A surface that mixes exposed aromatic rings with several arginines and an aspartate poses an awkward chemical problem: a binder has to cover the nonpolar patch while accommodating both kinds of charge around it. The site in question belonged to a plasmid maintenance system killer protein from an unclassified Mesorhizobium, and the binder was an antibody Fv. All structures and outcomes here are model predictions, and none has been checked by experiment.

Target sequence: MLTYFSYQRLSSSMKVRFARKIDALVETDQANSTGLPAGVIASARTKLQFIRGARDERDLRQWTSLHFKRLKGDTNECSIRLNDQYRMHFTLDSSCQPNEIEVTFIGDPH

Starting Fv: VH: QVQLQESGPGLVKPSQTLSLTCSFSGFSLSTGFFGVGWIRQPSGKGLEWLAHILSEDTKAYNPSLKSRLTISKDTSKNQVSLKITSVTAADTAVYFCARSSVFGPRFDDWGQGTLVTVSS VL: DIQMTQSTSSLSASVGDRVTITCRASQDVEDFLSWYQQKPGKAVKLLIYYADELQSGVPSRFSGSGSGTDYTLTISSLQQEDFATYFCLQALSDSPTFGQGTKLEIK

Modelled complex:
């Protein structure tokens, strides 16, 4: 039996890659090497799991606790909240199927 | 196969607390990409969203009823509960639970509903 | 709160007709709009989400359209089994709201 979410993943799941090797560690057993707080690592892992299950940008925009927004400037970057201080930035390529995300930054942007 | 079933007391006296349970199968709230919401419908009237809870424990409540509502989940039992305090005749309705997307409220599978009557 | 208005509470049509049901939001809901079908004795059924996306298992005669504040559910060729009440739901805000419903009666 196919569930609604399982069906979406088969036909429209997002592909995630990382621009920086240090950020890619967040989902590995070497996540402590990122220097990120444990709570931020846990938040990033959870949100990346759901992002990989998302169909497209509309799922990210509808997910209000994510605080998805597009950043100003020429980078075409998006931002989501990991906690009060920490953010994940990424680019979103909607011209591909599945849509592609490249994580460009995990940290405190201030 | 996704199934949801509501259970409740049937009859509740005014001023008491209404307790409802949604038992579901075919998905999980511990590791899944879902939530469960509660919707009610008074006889001959429209649908009113009450609350929902997501697998990552985010909760939301209808702001006009917020002070009276409590939603919770028991992920090991595949159950979601709703309590409504200080009930009146206005709380008489059919109560539905429904599965939601974790990304936001779109309710893709519904229970059949359970009637709750508030009567003295 | 975002109010959803379905100005037509009831409408009648014949099998084979093209039927439209409208829903108006009190503000832009950014296409976060879904449509539901309710029949007596049956579970409520999701038809359309994100304004125009057809839910899996829903017949292709159902379609959704619109943007901003004005949204439409269309049944391209009405069937006997389409007698039901239809509700829209906005999900832009963290307190989603339903329209009042439109009852579709088969002549």
């Amino acid at each position: 039996m196919l569930t609604y979410f399982s069906y979406q993943r088969l036909s429209s799941s997002m592909k995630v890659r990382f621009a920086r090797k240090i950020d890619a560690l967040v989902e590995t057993d070497q996540a402590n090497s990122t220097g990120l707080p444990a709570g931020v690592i846990a938040s990033a892992r959870t949100k990346l799991q759901f992002i990989r299950g998302a169909r497209d940008e509309r799922d990210l925009r509808q997910w209000t606790s994510l605080h998805f927004k597009r950043l100003k400037g020429d980078t075409n970057e998006c931002s989501i909240r990991l906690n009060d201080q920490y953010r994940m930035h990424f680019t979103l390529d909607s011209s591909c199927q599945p849509n592609e995300i490249e994580v460009t930054f995990i940290g405190d942007p201030h | 196969q996704v199934q949801l079933q509501e259970s409740g007391p049937g009859l509740v006296k005014p001023s008491q607390t209404l307790s409802l349970t949604c038992s579901f199968s075919g998905f999980s709230l511990s590791t899944g990409f879902f939530g469960v919401g509660w919707i009610r419908q008074p006889s001959g009237k429209g649908l009113e969203w009450l609350a929902h809870i997501l697998s990552e424990d985010t909760k939301a409540y209808n702001p006009s009823l917020k002070s009276r509502l409590t939603i919770s989940k028991d992920t090991s039992k595949n159950q979601v509960s709703l309590k409504i305090t200080s009930v009146t005749a206005a709380d008489t309705a059919v109560y539905f639970c429904a599965r939601s997307s974790v990304f936001g409220p779109r309710f893709d599978d519904w229970g059949q509903g359970t009637l709750v009557t508030v009567s003295s | 709160d975002i109010q959803m208005t379905q100005s037509t509470s009831s409408l009648s049509a014949s099998v084979g007709d093209r039927v439209t049901i409208t829903c108006r939001a009190s503000q832009d809901v950014e296409d976060f709009l879904s449509w539901y079908q309710q029949k007596p004795g049956k579970a409520v059924k999701l038809l359309i989400y994100y304004a125009d996306e057809l839910q899996s298992g829903v017949p292709s005669r159902f379609s959704g359209s619109g943007s901003g504040t004005d949204y439409t559910l269309t049944i391209s060729s009405l069937q006997q089994e389409d007698f039901a009440t239809y509700f829209c739901l906005q999900a832009l805000s963290d307190s989603p709201t339903f329209g009042q419903g439109t009852k579709l009666e088969i002549k």

Heavy- and light-chain residues carry the prefixes H: and L:, and target residues have none. Numbering runs sequentially along each chain.

In the starting model, H:F33, H:V102 and H:F103 gathered around F50, with H:F103 also reaching W63. H:R106 paired with D59, while the light chain faced R55, R58, R61 and Q62. Each candidate was made from the working design, the best so far, and compared with it.

H:F34→Y + H:V102→F was favored by the calculation. In CDR-H3, valine had touched only F50, whereas phenylalanine lay against both F50 and W63. H:Y34 lost its predecessor's contact with F5. Elsewhere, H:F33 gained G53 and the L:A91 backbone hydrogen-bonded to Q62. Fuller coverage of the aromatic patch was the likely benefit, though neither replacement was tested alone. Both entered the working design.

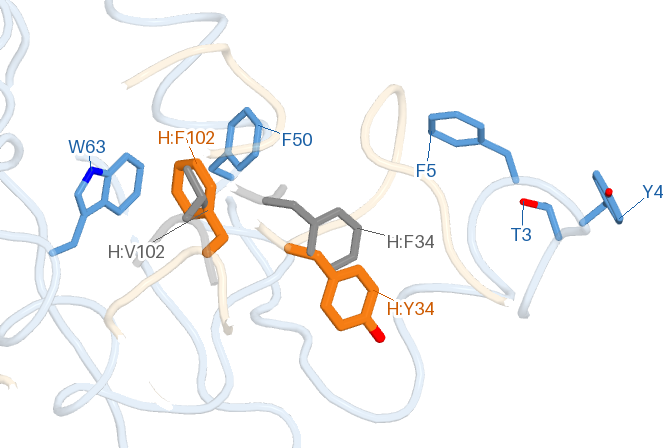
H:V102→F and H:F34→Y with F5, F50 and W63; old side chains are gray, new ones orange and target residues blue. These views use one predicted model apiece and draw its polar contacts as dashes; the text counts only contacts that most of the models share.

H:L54→E + H:S101→D came out far behind in the prediction. Neither original residue, in CDR-H2 and CDR-H3 respectively, had held a steady target contact. The candidate could not be placed reliably on the target, so contacts offered no explanation.

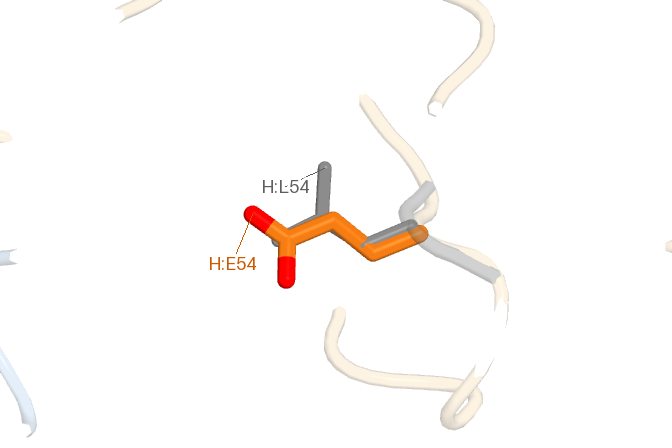
H:L54→E overlaid on the earlier pose, with no target residue near enough to draw.

H:E56→D + L:E53→D came out about level. Shortening the CDR-H2 acid removed its contact with F50. In CDR-L2, the aspartate kept a salt bridge to R58 but no longer reached R55. The lost contacts appeared dispensable, and the working design stayed as it was.

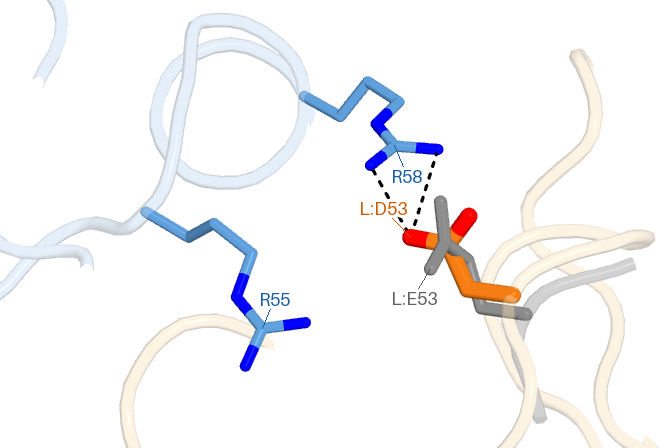
L:E53→D with R55 and R58.

L:E53→Q + L:D94→H was disfavored. Glutamine still rested against R58 but could form no salt bridges, and the CDR-L3 histidine lay against T64 without the aspartate's hydrogen bond. Since a shorter acid had been tolerated at L:53, charge may have mattered more than reach there, though the second replacement could also have been responsible.

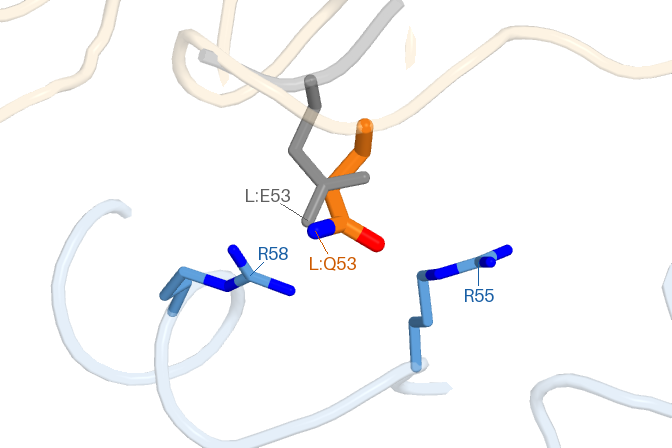
L:E53→Q with R55 and R58.

The calculation strongly disfavored H:F33→V + H:F102→V. The CDR-H1 valine kept F50 but lost G53, and H:V102 touched only W63. The pose shifted, costing H:F103 its F50 contact and its backbone hydrogen bond to W63, and L:Y50 its bond to Q62. New hydrogen bonds from H:E56 to W63 and S65 did not compensate. The large rings seemed to hold neighboring contacts in register.

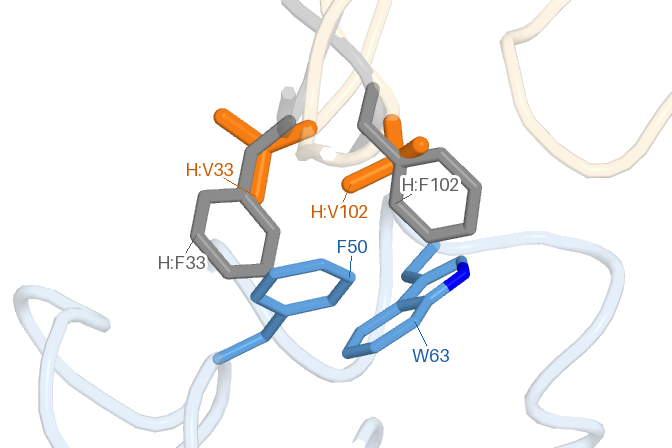
H:F33→V and H:F102→V with F50 and W63, the old binder overlaid on the new pose.

H:E56→D + H:S101→D came out ahead. Where serine had made no steady contact, H:D101 formed a salt bridge with R9, despite lying near the like-charged D59. H:D56 only grazed F50. Because H:E56→D had already appeared in a neutral pair, the new bridge was the likelier source of the gain. The result also cast suspicion on H:L54→E in the earlier pairing with H:S101→D. This candidate became the working design.

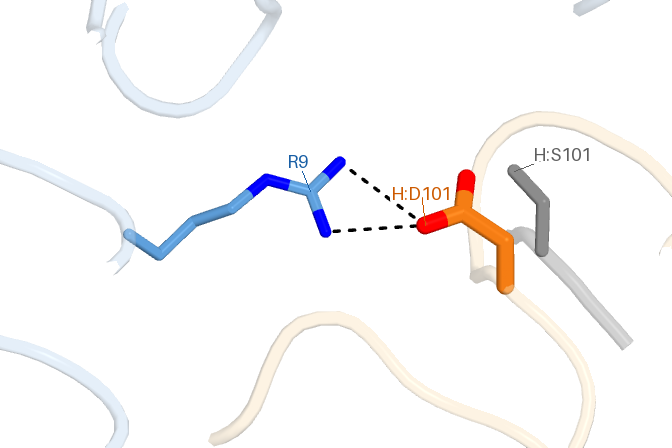
H:S101→D with R9.

H:D101→G + H:R106→P fell far behind, with no dependable pose. The replacements removed the CDR-H3 side chains that had bridged to R9 and D59. Glycine and proline could also have altered the loop's shape, so charge loss was only one possible cause.

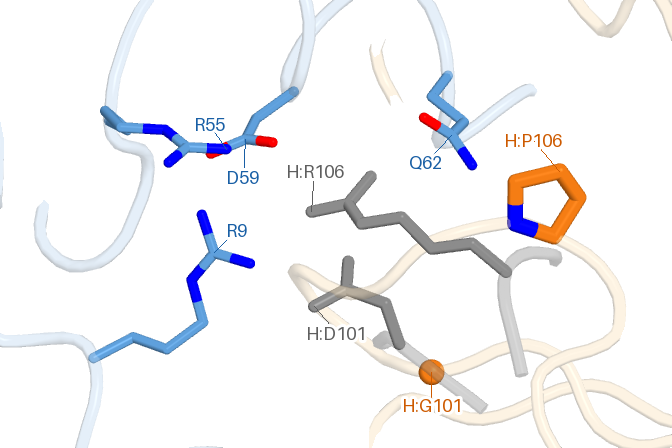
H:D101→G and H:R106→P with R9, R55, D59 and Q62.

H:F102→M + H:R106→Y was heavily disfavored, and its binding geometry was unresolved. A flexible chain replaced the ring spanning F50 and W63, and tyrosine could not supply a positive partner for D59. Removing the arginine from the vicinity of R9 and R55 evidently did not offset these changes.

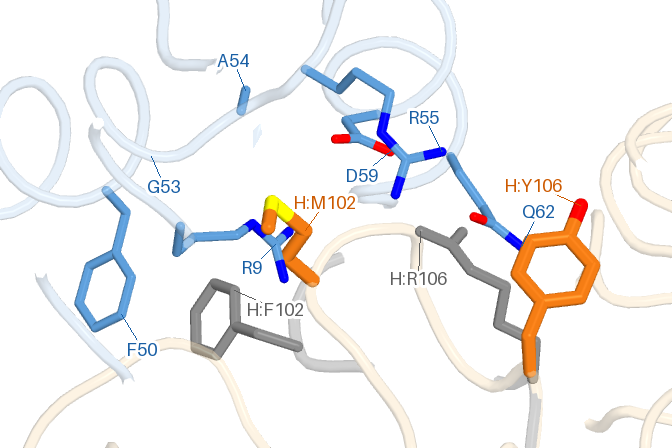
H:F102→M and H:R106→Y on the earlier pose, with R9, F50, R55 and D59.

With H:F33→S + L:D94→Q, the prediction put the candidate behind. The phenylalanine had covered R9, F50 and G53, while serine held no steady contact. Glutamine merely brushed T64, without the aspartate's hydrogen bond. Either the missing nonpolar bulk or the missing bond could have accounted for the decline.

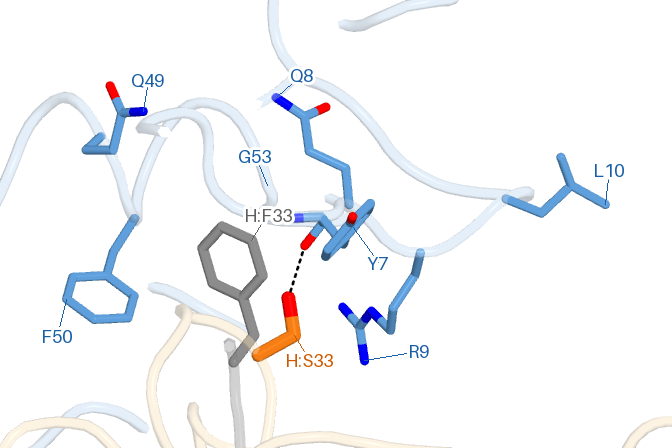
H:F33→S with R9, Q49, F50 and G53.

H:F102→D + L:Y49→I came out far behind. Aspartate stayed against F50 but lost W63, putting a charge on a nonpolar patch. The framework tyrosine had lain along R55 and hydrogen-bonded to it, whereas isoleucine scarcely reached it. H:F33 also traded G53 for Q49. Both replacements plausibly contributed.

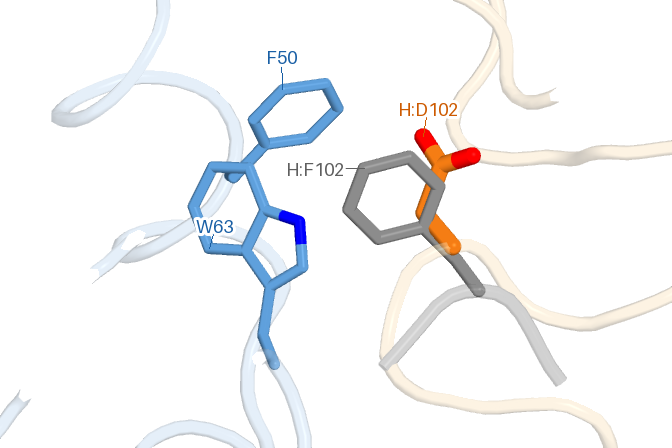
H:F102→D with F50 and W63.

The calculation disfavored H:G26→P + L:Y49→P. The CDR-H1 glycine had only skimmed F5, and neither proline kept a steady contact. Beyond the loss at R55, hydrogen bonds disappeared from H:F103 to W63 and from L:Y50 to Q62 and the D59 backbone, although H:R106 gained one to Q62. The disturbance thus spread beyond the replaced residues.

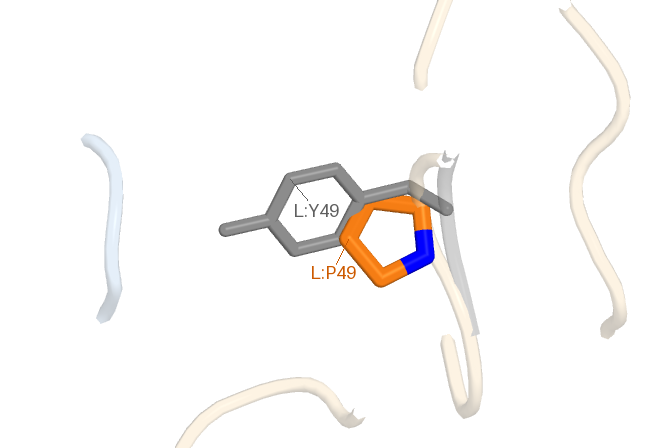
L:Y49→P, the old binder overlaid on the new pose, with no target residue near enough to draw.

L:A91→R + L:L92→D was strongly disfavored. In CDR-L3, alanine had bonded to Q62 through its backbone. Arginine lay against Q62 and hydrogen-bonded to its backbone and to T64, while L:D92 lost the leucine's faint T64 contact. However, H:R106 lost its bridge to D59 and L:F32 left R58. The new local contacts apparently came at the expense of more valuable ones.

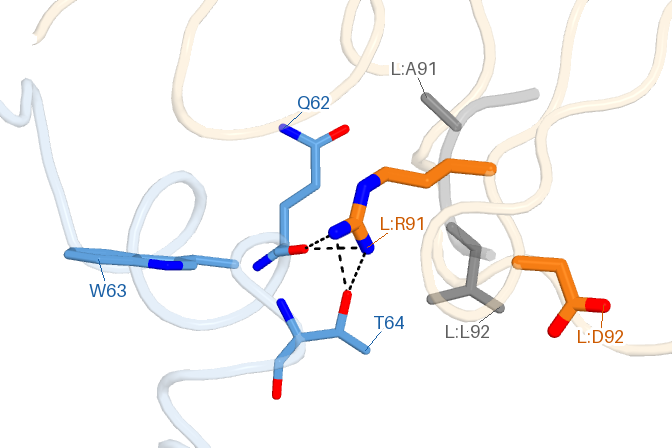
L:A91→R and L:L92→D with Q62, W63 and T64.

H:G26→I + H:G104→Y trailed far behind in the prediction and yielded no trustworthy placement. The glycines had been only marginally in contact with F5 and Q62. Next to H:F103, a bulky residue may have lacked room or prevented a backbone turn that glycine allowed.

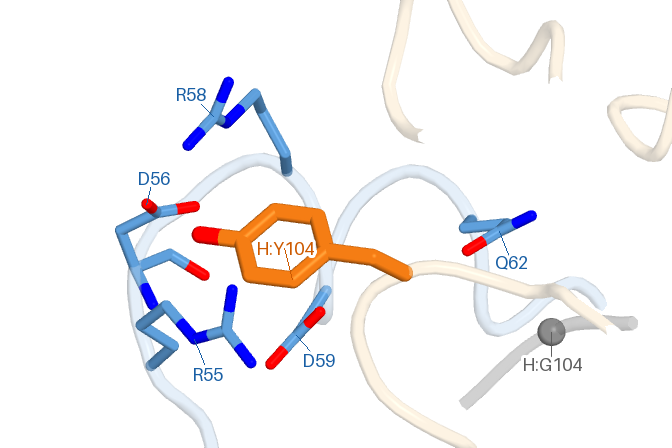
H:G104→Y on the earlier pose, with R55, R58, D59 and Q62.

H:G32→N + H:S55→T came out behind. Both original residues, in CDR-H1 and CDR-H2, had lightly touched F50. Asparagine instead grazed F5 and Q8, and threonine rested on the target's L2. These peripheral changes did not clearly explain the outcome.

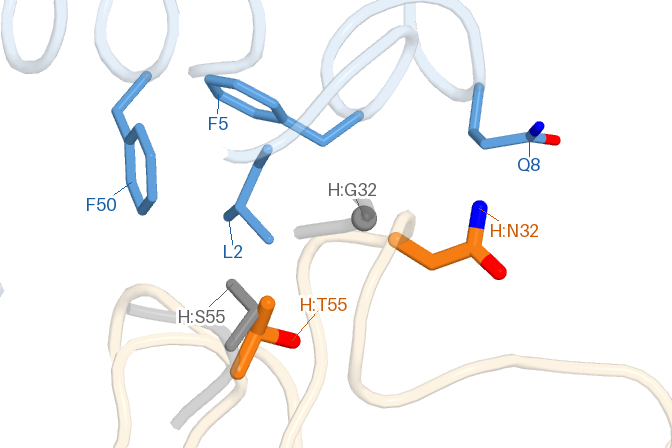
H:G32→N and H:S55→T with target residues L2, F5, Q8 and F50.

H:G104→P + H:R106→Y was disfavored by a wide margin, and no reliable complex emerged. The pair constrained the CDR-H3 backbone near Q62 and removed the partner of D59. Earlier candidates altering either position had fared similarly, but none separated the effects.

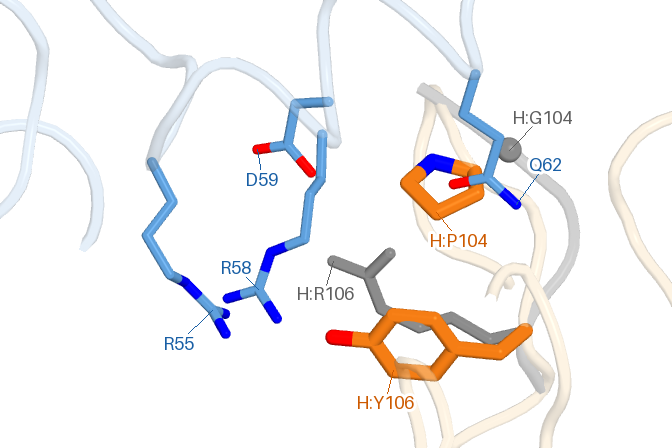
H:G104→P and H:R106→Y on the earlier pose, with R55, R58, D59 and Q62.

The prediction placed H:D101→R + L:Y49→L far behind, again without a settled pose. Reversing the charge at H:101 would have turned attraction to R9 into repulsion, and leucine had no hydroxyl to offer R55. Both changes probably suited these arginines poorly.

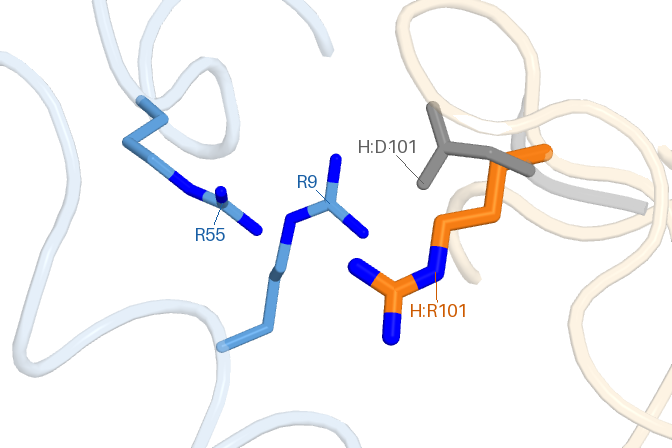
H:D101→R on the earlier pose, with R9 and R55.

H:G26→W + H:P105→H was disfavored. Tryptophan found no steady contact in place of the glycine's slight one with F5. The CDR-H3 proline had just brushed Q62, whereas histidine lay against A54 and R55 and hydrogen-bonded to D59. Those contacts belonged to a different pose, suggesting that the proline may have helped shape the loop.

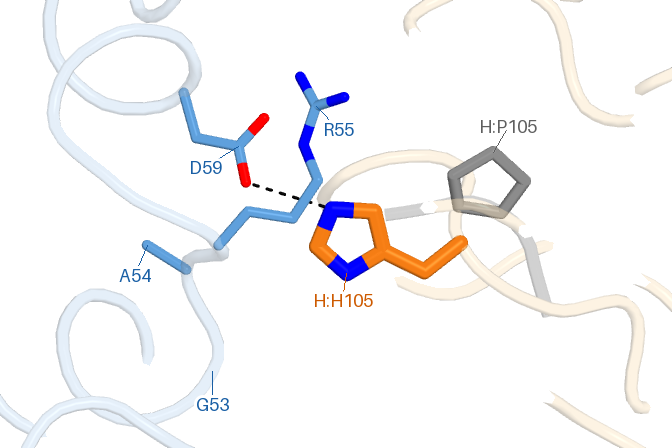
H:P105→H with G53, A54, R55 and D59, the old binder overlaid on the new pose.

The best design overall carried H:F34→Y + H:E56→D + H:S101→D + H:V102→F. It came out far ahead of the start in the prediction, with moderate confidence in its modelled interface.

Final Fv: VH: QVQLQESGPGLVKPSQTLSLTCSFSGFSLSTGFYGVGWIRQPSGKGLEWLAHILSDDTKAYNPSLKSRLTISKDTSKNQVSLKITSVTAADTAVYFCARSDFFGPRFDDWGQGTLVTVSS VL: DIQMTQSTSSLSASVGDRVTITCRASQDVEDFLSWYQQKPGKAVKLLIYYADELQSGVPSRFSGSGSGTDYTLTISSLQQEDFATYFCLQALSDSPTFGQGTKLEIK

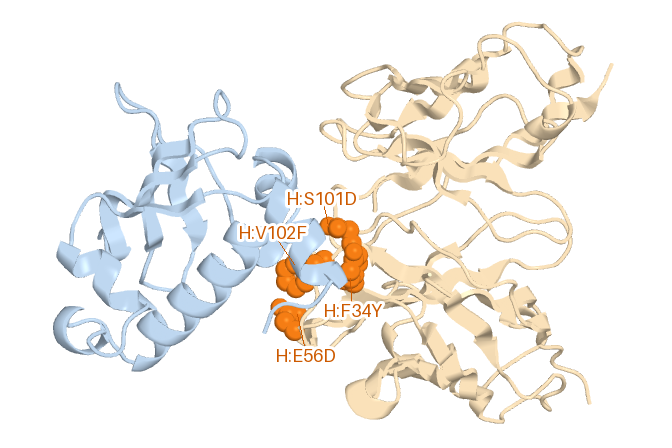
The final complex, with the target pale blue, the binder pale orange and side chains changed from the start as orange spheres.

For this target, the predictions favored large aromatic side chains at H:33, H:102 and H:103, together covering F50, G53 and W63, with H:F103 bonded to the W63 backbone. Around that core they favored matched charges: an acid at H:101 for R9, arginine at H:106 for D59, and an acid at L:53 for R58. The light chain completed the modelled interface with L:Y49 on R55, L:Y50 bonded to D59 and Q62, L:F32 across R58, R61 and Q62, L:E30 paired with R61, and L:D94 bonded to T64. Of these positions, H:103, L:30, L:32 and L:50 were never varied.

The calculations argued against shrinking or charging the aromatic core, removing the matched charges, losing the tyrosine at L:49, crowding L:91, or replacing H:G104 and H:P105. Because all replacements came in pairs, these preferences remained inferences, and extra contacts were no advantage when the central ones were displaced.